Student: The target is the bacterial response regulator rcp1: MVTTPEANMHILLVEDNPGDIRLVREALAMARLQCQLHVATDGDEAIDFLRRRGRHAQAPRPHLVLLDLNLPGRHGREVLREAKLNPELRSIPVIVLTTSQSEDDVVYAYDLYANCYIAKPSNLDEFMGIVKMIDNFWFSMVILPHGEGT

The starting minibinder is: QIPPEVMQLNLTAQVYIMRSKDKKLKKSFEKLVKKFKSGEVSDEKSKRKEAKKFAKKHPKLFKLLKKKAKLYGTDEEDIIDALVYLFAANAAR

Backbone model:
């Protein structure tokens, strides 16, 4: 492993679709974003990761969660609730990804303290757009304050 | 350290602007980024003043940010901080 002087961003992706997981990995690689992608494929695993339970006891605290609400069942909404109603997790930004055309999913996400709601990208170019935004967020909040303005 | 509330408000603003089809919003954002980059807006008081004008000029975004700030138990000062950081970050790139 090559150590870098910059802080590594830990991203938790909550997604069960292998194709979408691969697109996120590819988009991150193409953007050369220095991060570690952690994947949880259902809501229970995501909650275990966030609470550092079970096999995830040694998990890092994520700097950002990408959450697909269109998981089997209603686990995505429960993950969002768990993340934002727990004072120790509430400060972790959550971007909700959904392919739902239902206004109920949009209203639910905003009512449960989601930082933002994004229609799920359908191709690599659209995933690159999200990754560029994540990169800019990390630059503005972590990298910029440490390296500029002092 | 940057407060978590400011970080979350910054992310909300970035996503809103990225996804927006409002050409006036995007032009207004780009114009202010250029002012930050050129040094026309350089001191903290000027940066905050321009961020406040931007927020007032774009009430849909500002209303969303105020709703989120209230949800996070914070106020408009953190919204302005988040916007200043957003402009500064885009000016630095």
């Amino acid at each position: 492993m090559v150590t870098t002087p910059e802080a590594n961003m830990h991203i938790l992706l909550v997604e069960d679709n292998p194709g979408d997981i691969r697109l996120v990995r590819e988009a991150l690689a193409m953007a050369r974003l220095q991060c570690q992608l952690h994947v949880a494929t259902d809501g229970d695993e995501a909650i275990d990761f966030l609470r550092r339970r079970g096999r995830h006891a040694q998990a890092p605290r994520p700097h950002l969660v990408l959450l697909d609400l269109n998981l089997p069942g209603r686990h995505g909404r429960e993950v969002l609730r768990e993340a934002k109603l727990n004072p120790e997790l509430r400060s972790i930004p959550v971007i909700v990804l959904t392919t739902s055309q239902s206004e109920d999913d949009v209203v639910y996400a905003y009512d449960l303290y989601a930082n933002c709601y994004i229609a799920k990208p359908s191709n690599l170019d659209e995933f690159m757009g999200i990754v560029k935004m994540i990169d800019n967020f990390w630059f503005s909040m972590v990298i910029l304050p440490h390296g500029e303005g002092t | 350290q940057i407060p978590p509330e400011v970080m979350q408000l910054n992310l909300t603003a970035q996503v809103y602007i990225m996804r927006s089809k409002d050409k006036k919003l995007k032009k207004s954002f780009e114009k202010l980024v250029k002012k930050f980059k050129s040094g026309e807006v350089s001191d903290e008081k000027s940066k905050r003043k321009e961020a406040k004008k931007f927020a007032k000029k774009h009430p849909k975004l500002f209303k969303l940010l105020k709703k989120k700030a209230k949800l996070y138990g914070t106020d408009e000062e953190d919204i302005i901080d988040a916007l200043v950081y957003l402009f500064a970050a885009n000016a630095a790139r």

All structures and binding outcomes here are predictions, untested by experiment.

Does R19Q+E44L+Y72W+D81S in the binder weaken or strengthen binding?

Tutor: It strengthens predicted binding, so this variant becomes the parent. Binder position 44, previously without a stable contact, now rests against target E148 and T150, and binder K47 gains a salt bridge to E148. Removing a negative charge near that glutamate may help, though no substitution is tested alone. Binder Q19 keeps arginine's hydrogen bond to the target's Y117 backbone.

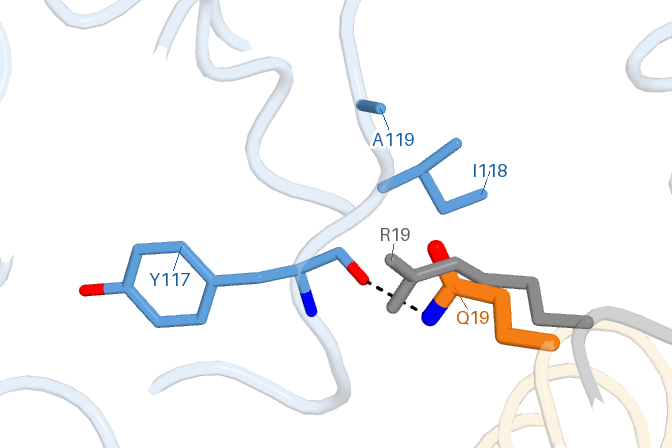
R19Q beside target Y117, I118 and A119, with the old side chain gray, the new one orange and target residues blue. Here and below, any dashes link polar atoms that lie close in one sampled model; the text counts only contacts that most of the models share.

Student: Consider V6D+K47D+K68W. Does it raise, lower or preserve binding?

Tutor: It lowers predicted binding. Binder D47 loses the salt bridge to target E148, and binder W68 trades a hydrogen bond to the target's A114 backbone for packing along Y113 to N115. Either loss could matter. The parent stays.

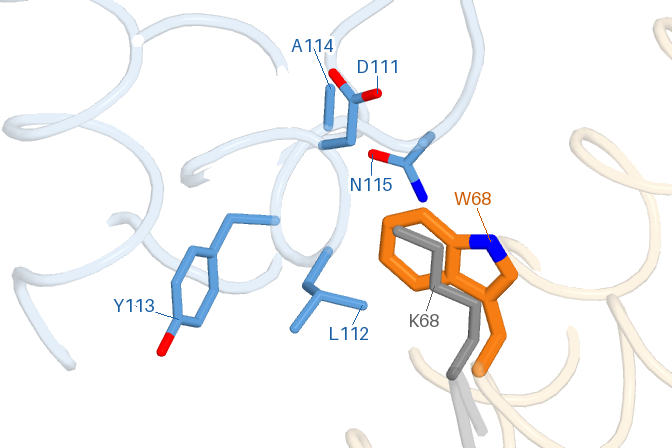
K68W beside target Y113, A114 and N115.

Student: Does M7L+V15T+Y85F bind more tightly or more loosely than the parent?

Tutor: More loosely, in the prediction. Binder L7 and T15 keep the same neighbours and F85 gains some, so the contacts offer no clear cause. Threonine's hydroxyl may suit the nonpolar patch of target C116, I118 and M133 poorly.

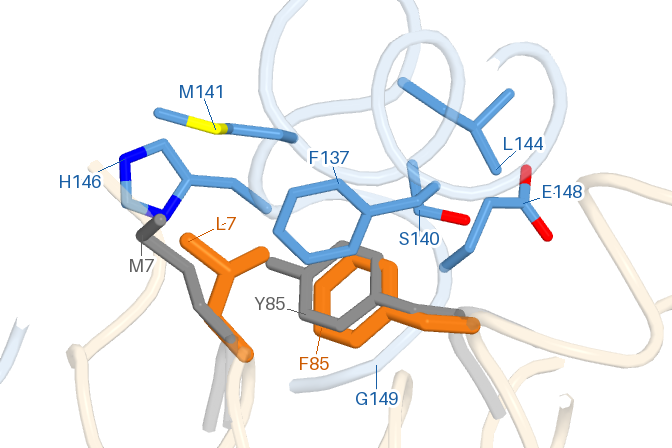
Y85F and M7L with target F137, M141, L144 and H146.

Student: Can you tell me whether L11K+Q14I+K67R improves or worsens binding?

Tutor: It greatly worsens predicted binding, leaving no reliable placement for the binder. In the parent, L11 nestles against target I95 and F137, while binder Q14 hydrogen-bonds to target N136. Burying a charge and removing that polar side chain are both plausible causes.

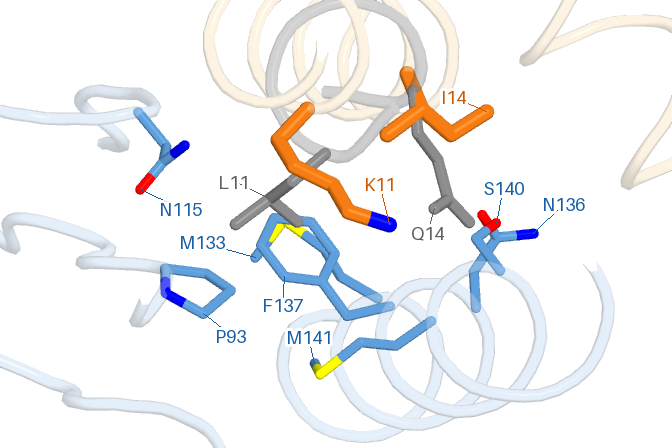
L11K and Q14I with target N115, M133, N136 and F137.

Student: How does Q8E affect recognition of the target?

Tutor: Predicted recognition improves, and Q8E is carried forward. Binder Q8 hydrogen-bonds to target K84 and N115, whereas glutamate forms a salt bridge with K84. The charge pairing seems to outweigh the lost contacts with N115.

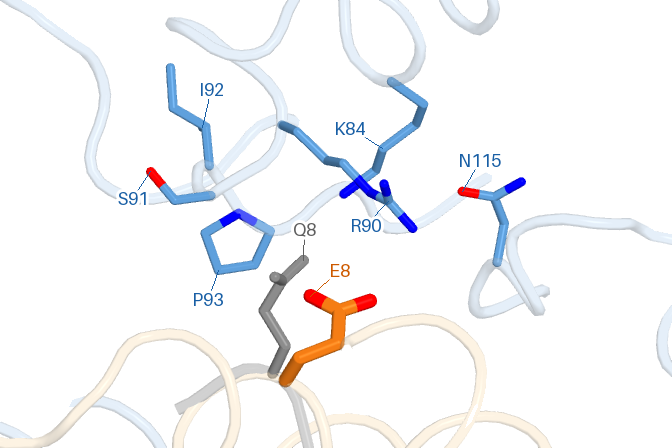
Q8E beside target K84, S91, P93 and N115.

Student: Does Y85R weaken or strengthen binding?

Tutor: Neither; predicted binding is steady, so the parent keeps Y85. Tyrosine lies against target M141, while arginine adds hydrogen bonds to the target backbone at S140 and along the following loop. The cost of ordering and desolvating arginine may offset them.

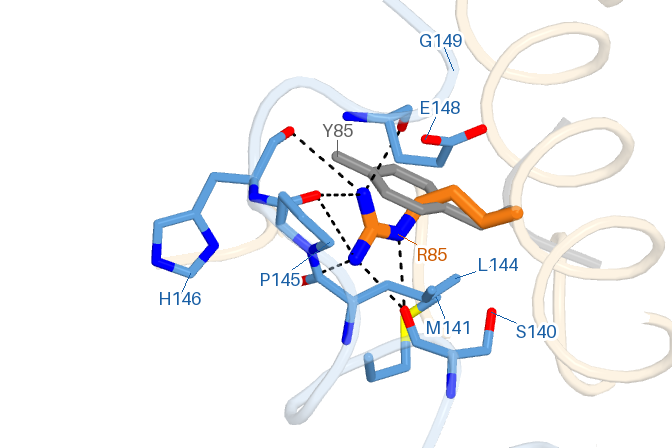
Y85R beside target S140, M141, L144 and E148.

Student: Consider L64F+L71K+S81T+R93W. Does it raise, lower or preserve binding?

Tutor: It sharply lowers predicted binding. Binder F64 reaches target Y110 and binder K71 pairs with target D111, but R93W gives up the salt bridge to target D135, and binder W72 leaves target Y113. These mixed changes don't explain so large a drop.

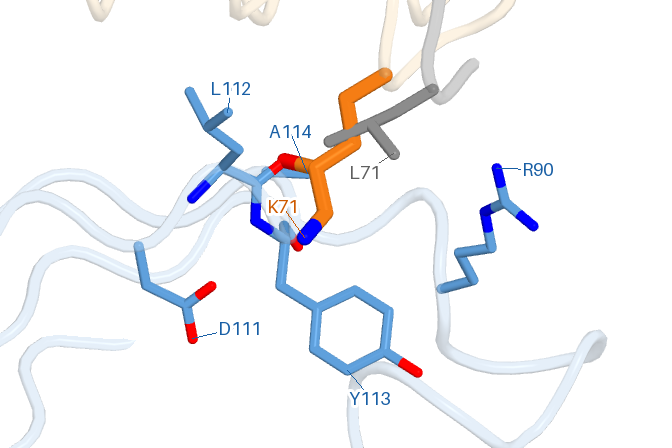
L71K beside target D111, L112 and Y113.

Student: Is I2K+L44N+R93E a tighter or looser binder than the parent?

Tutor: Neither; it is expected to bind about as well and is not kept. R93E replaces the salt bridge with a like charge near target D135, while binder K2 and N44 gain hydrogen bonds to the target backbone. These effects may cancel, or the bridge may matter little.

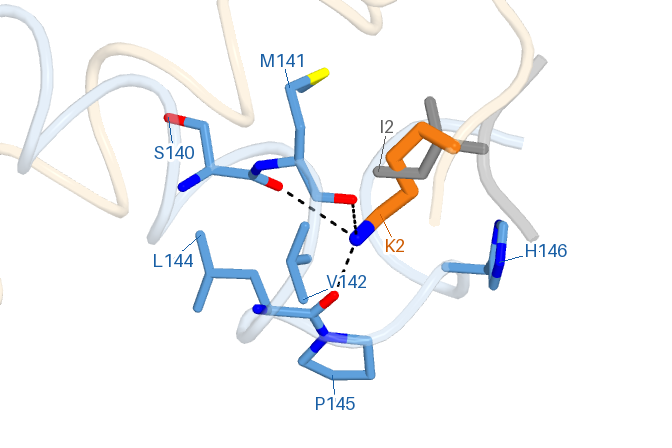
I2K beside target S140, M141, L144 and H146.

Student: Does Q19F improve or worsen binding?

Tutor: It worsens predicted binding severely, and no dependable complex emerges. Binder Q19 hydrogen-bonds to the backbone of target Y117 and A119, on a strand. Both arginine and glutamine can bond to that strand; phenylalanine's bulky ring cannot, which probably explains the loss.

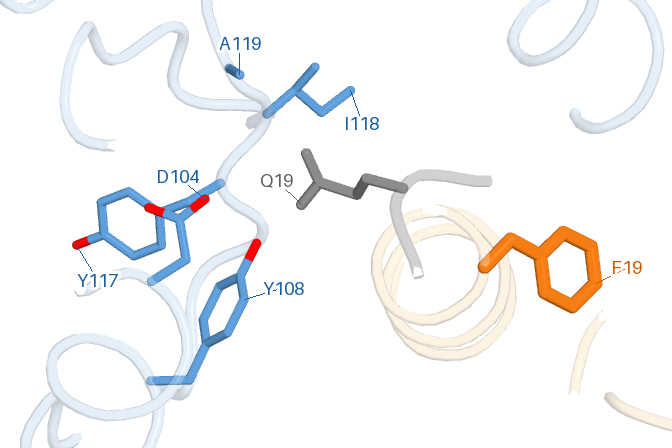
Q19F laid onto the parent's pose, beside target Y117, I118 and A119.

Student: What does L44Y+R48K+A89N+R93M do to recognition?

Tutor: Predicted recognition suffers badly. Binder positions 44 and 48 lose touch with the end of the target's tail, and R93M removes the salt bridge to target D135. A new hydrogen bond from binder N89 to target S140 apparently cannot compensate, but no single substitution can be blamed.

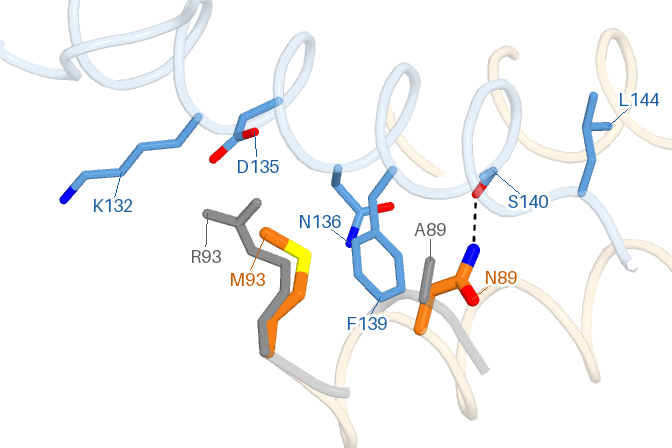
A89N and R93M with target D135, N136 and S140.

Student: Does E8R+K67L+L86F weaken or strengthen binding?

Tutor: It weakens predicted binding. Binder R8 finds the target's R90 backbone but forfeits the salt bridge to target K84, while the other substitutions lose only glancing contacts. That fits the preference for a negative charge suggested by Q8E.

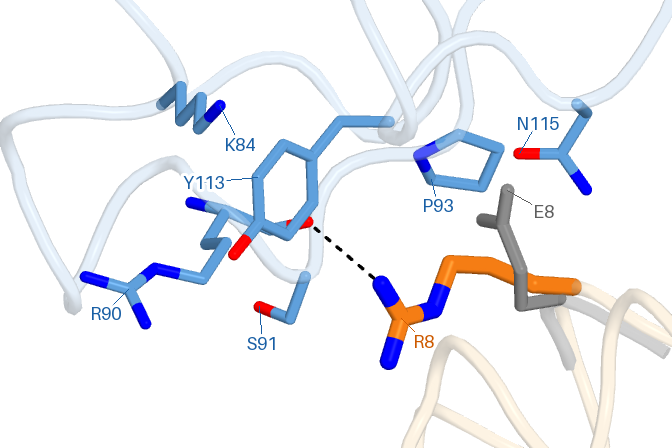
E8R beside target K84, R90 and N115.

Student: Consider Q1S+N10Y+Y85R. Does it raise, lower or preserve binding?

Tutor: It raises predicted binding, giving a new parent. Binder N10 hydrogen-bonds to target S140; tyrosine instead bonds to target N136 and lays its ring against F137 and S140. Binder R85 again grips the target backbone, and binder S1 only grazes target H146. Since Y85R alone is neutral, N10Y is a plausible contributor, though the substitutions may cooperate.

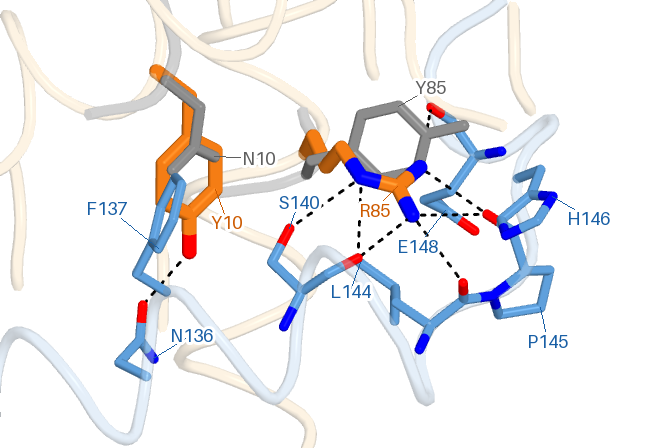
Y85R and N10Y with target N136, F137, S140 and L144.

Student: Does L11F+V84I+R85D bind more tightly or more loosely than that parent?

Tutor: Far more loosely, by prediction. Binder D85 loses arginine's hydrogen bonds, as expected if their partners are backbone carbonyls, and the bridge from binder K47 to target E148 disappears. Binder F11 touches more of the hydrophobic patch than leucine does, but may crowd it.

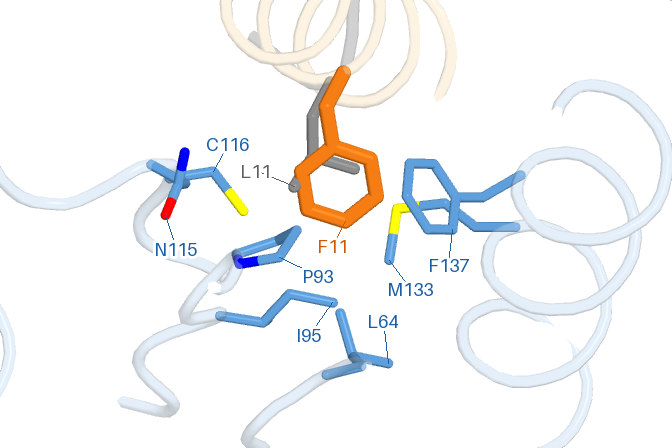
L11F among target L64, I95, M133 and F137.

Student: Can you tell me whether M7A+T12E+L71I improves or worsens binding?

Tutor: It improves predicted binding, and all three are kept. Binder A7 still meets target F137 and M141 despite being smaller. Binder E12 sits against target C116, which threonine only brushes, and binder I71 adds target Y113. Binder E8 also regains its bridge to target K84, so the helix may seat better, though the credit cannot be divided.

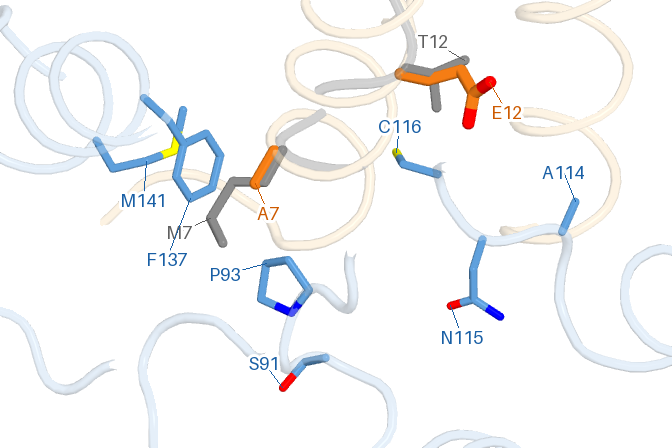
M7A and T12E with target C116, F137 and M141.

Student: What is the effect of Y10R on recognition?

Tutor: Predicted recognition suffers greatly. Arginine still hydrogen-bonds to target N136 and touches F137, but loses M141. Its extra hydrogen bonds apparently cannot replace an aromatic ring on this partly hydrophobic surface.

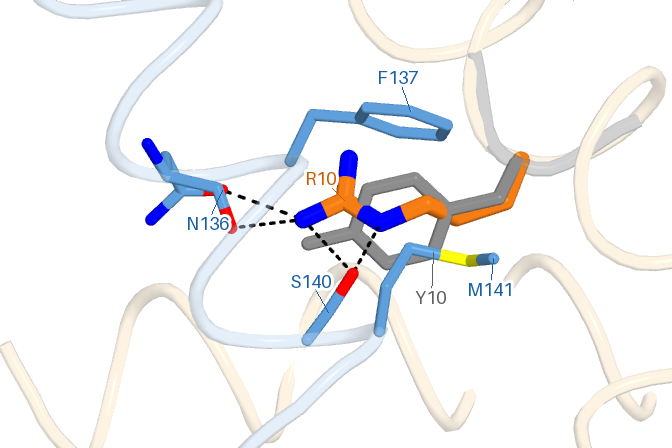
Y10R beside target N136, F137, S140 and M141.

Student: Which design comes out best overall?

Tutor: The parent that takes up M7A+T12E+L71I, which is predicted to bind far better than the start. It carries Q1S+M7A+Q8E+N10Y+T12E+R19Q+E44L+L71I+Y72W+D81S+Y85R.

Its sequence is: SIPPEVAELYLEAQVYIMQSKDKKLKKSFEKLVKKFKSGEVSDLKSKRKEAKKFAKKHPKLFKLLKKKAKIWGTDEEDIISALVRLFAANAAR

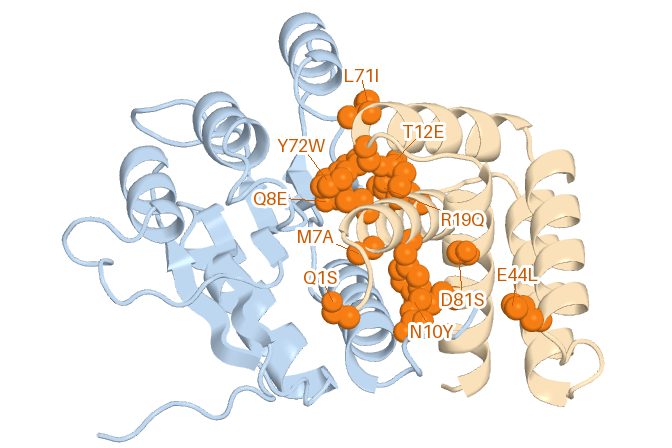
The final complex, with the target pale blue, the binder pale orange and side chains that differ from the start as orange spheres.

Student: What does this target want from a binder?

Tutor: The predictions favor a first helix that presents nonpolar side chains, binder A7, L11, V15 and M18, to the patch formed by target I95, C116, I118, M133, F137 and M141. Single substitutions give the firmest lessons: an acid at binder position 8 for target K84, tyrosine rather than arginine at 10, and a side chain at 19 that can hydrogen-bond to the target's strand.

Grouped substitutions suggest holding the target's tail with binder L44, K47 and R85, although arginine at 85 brings no gain alone. They also caution, less firmly, against charge or extra bulk at binder position 11, polarity at 15, and acids at 47 or 85. Extra contacts alone do not assure better predicted binding; the chemistry has to suit the surface.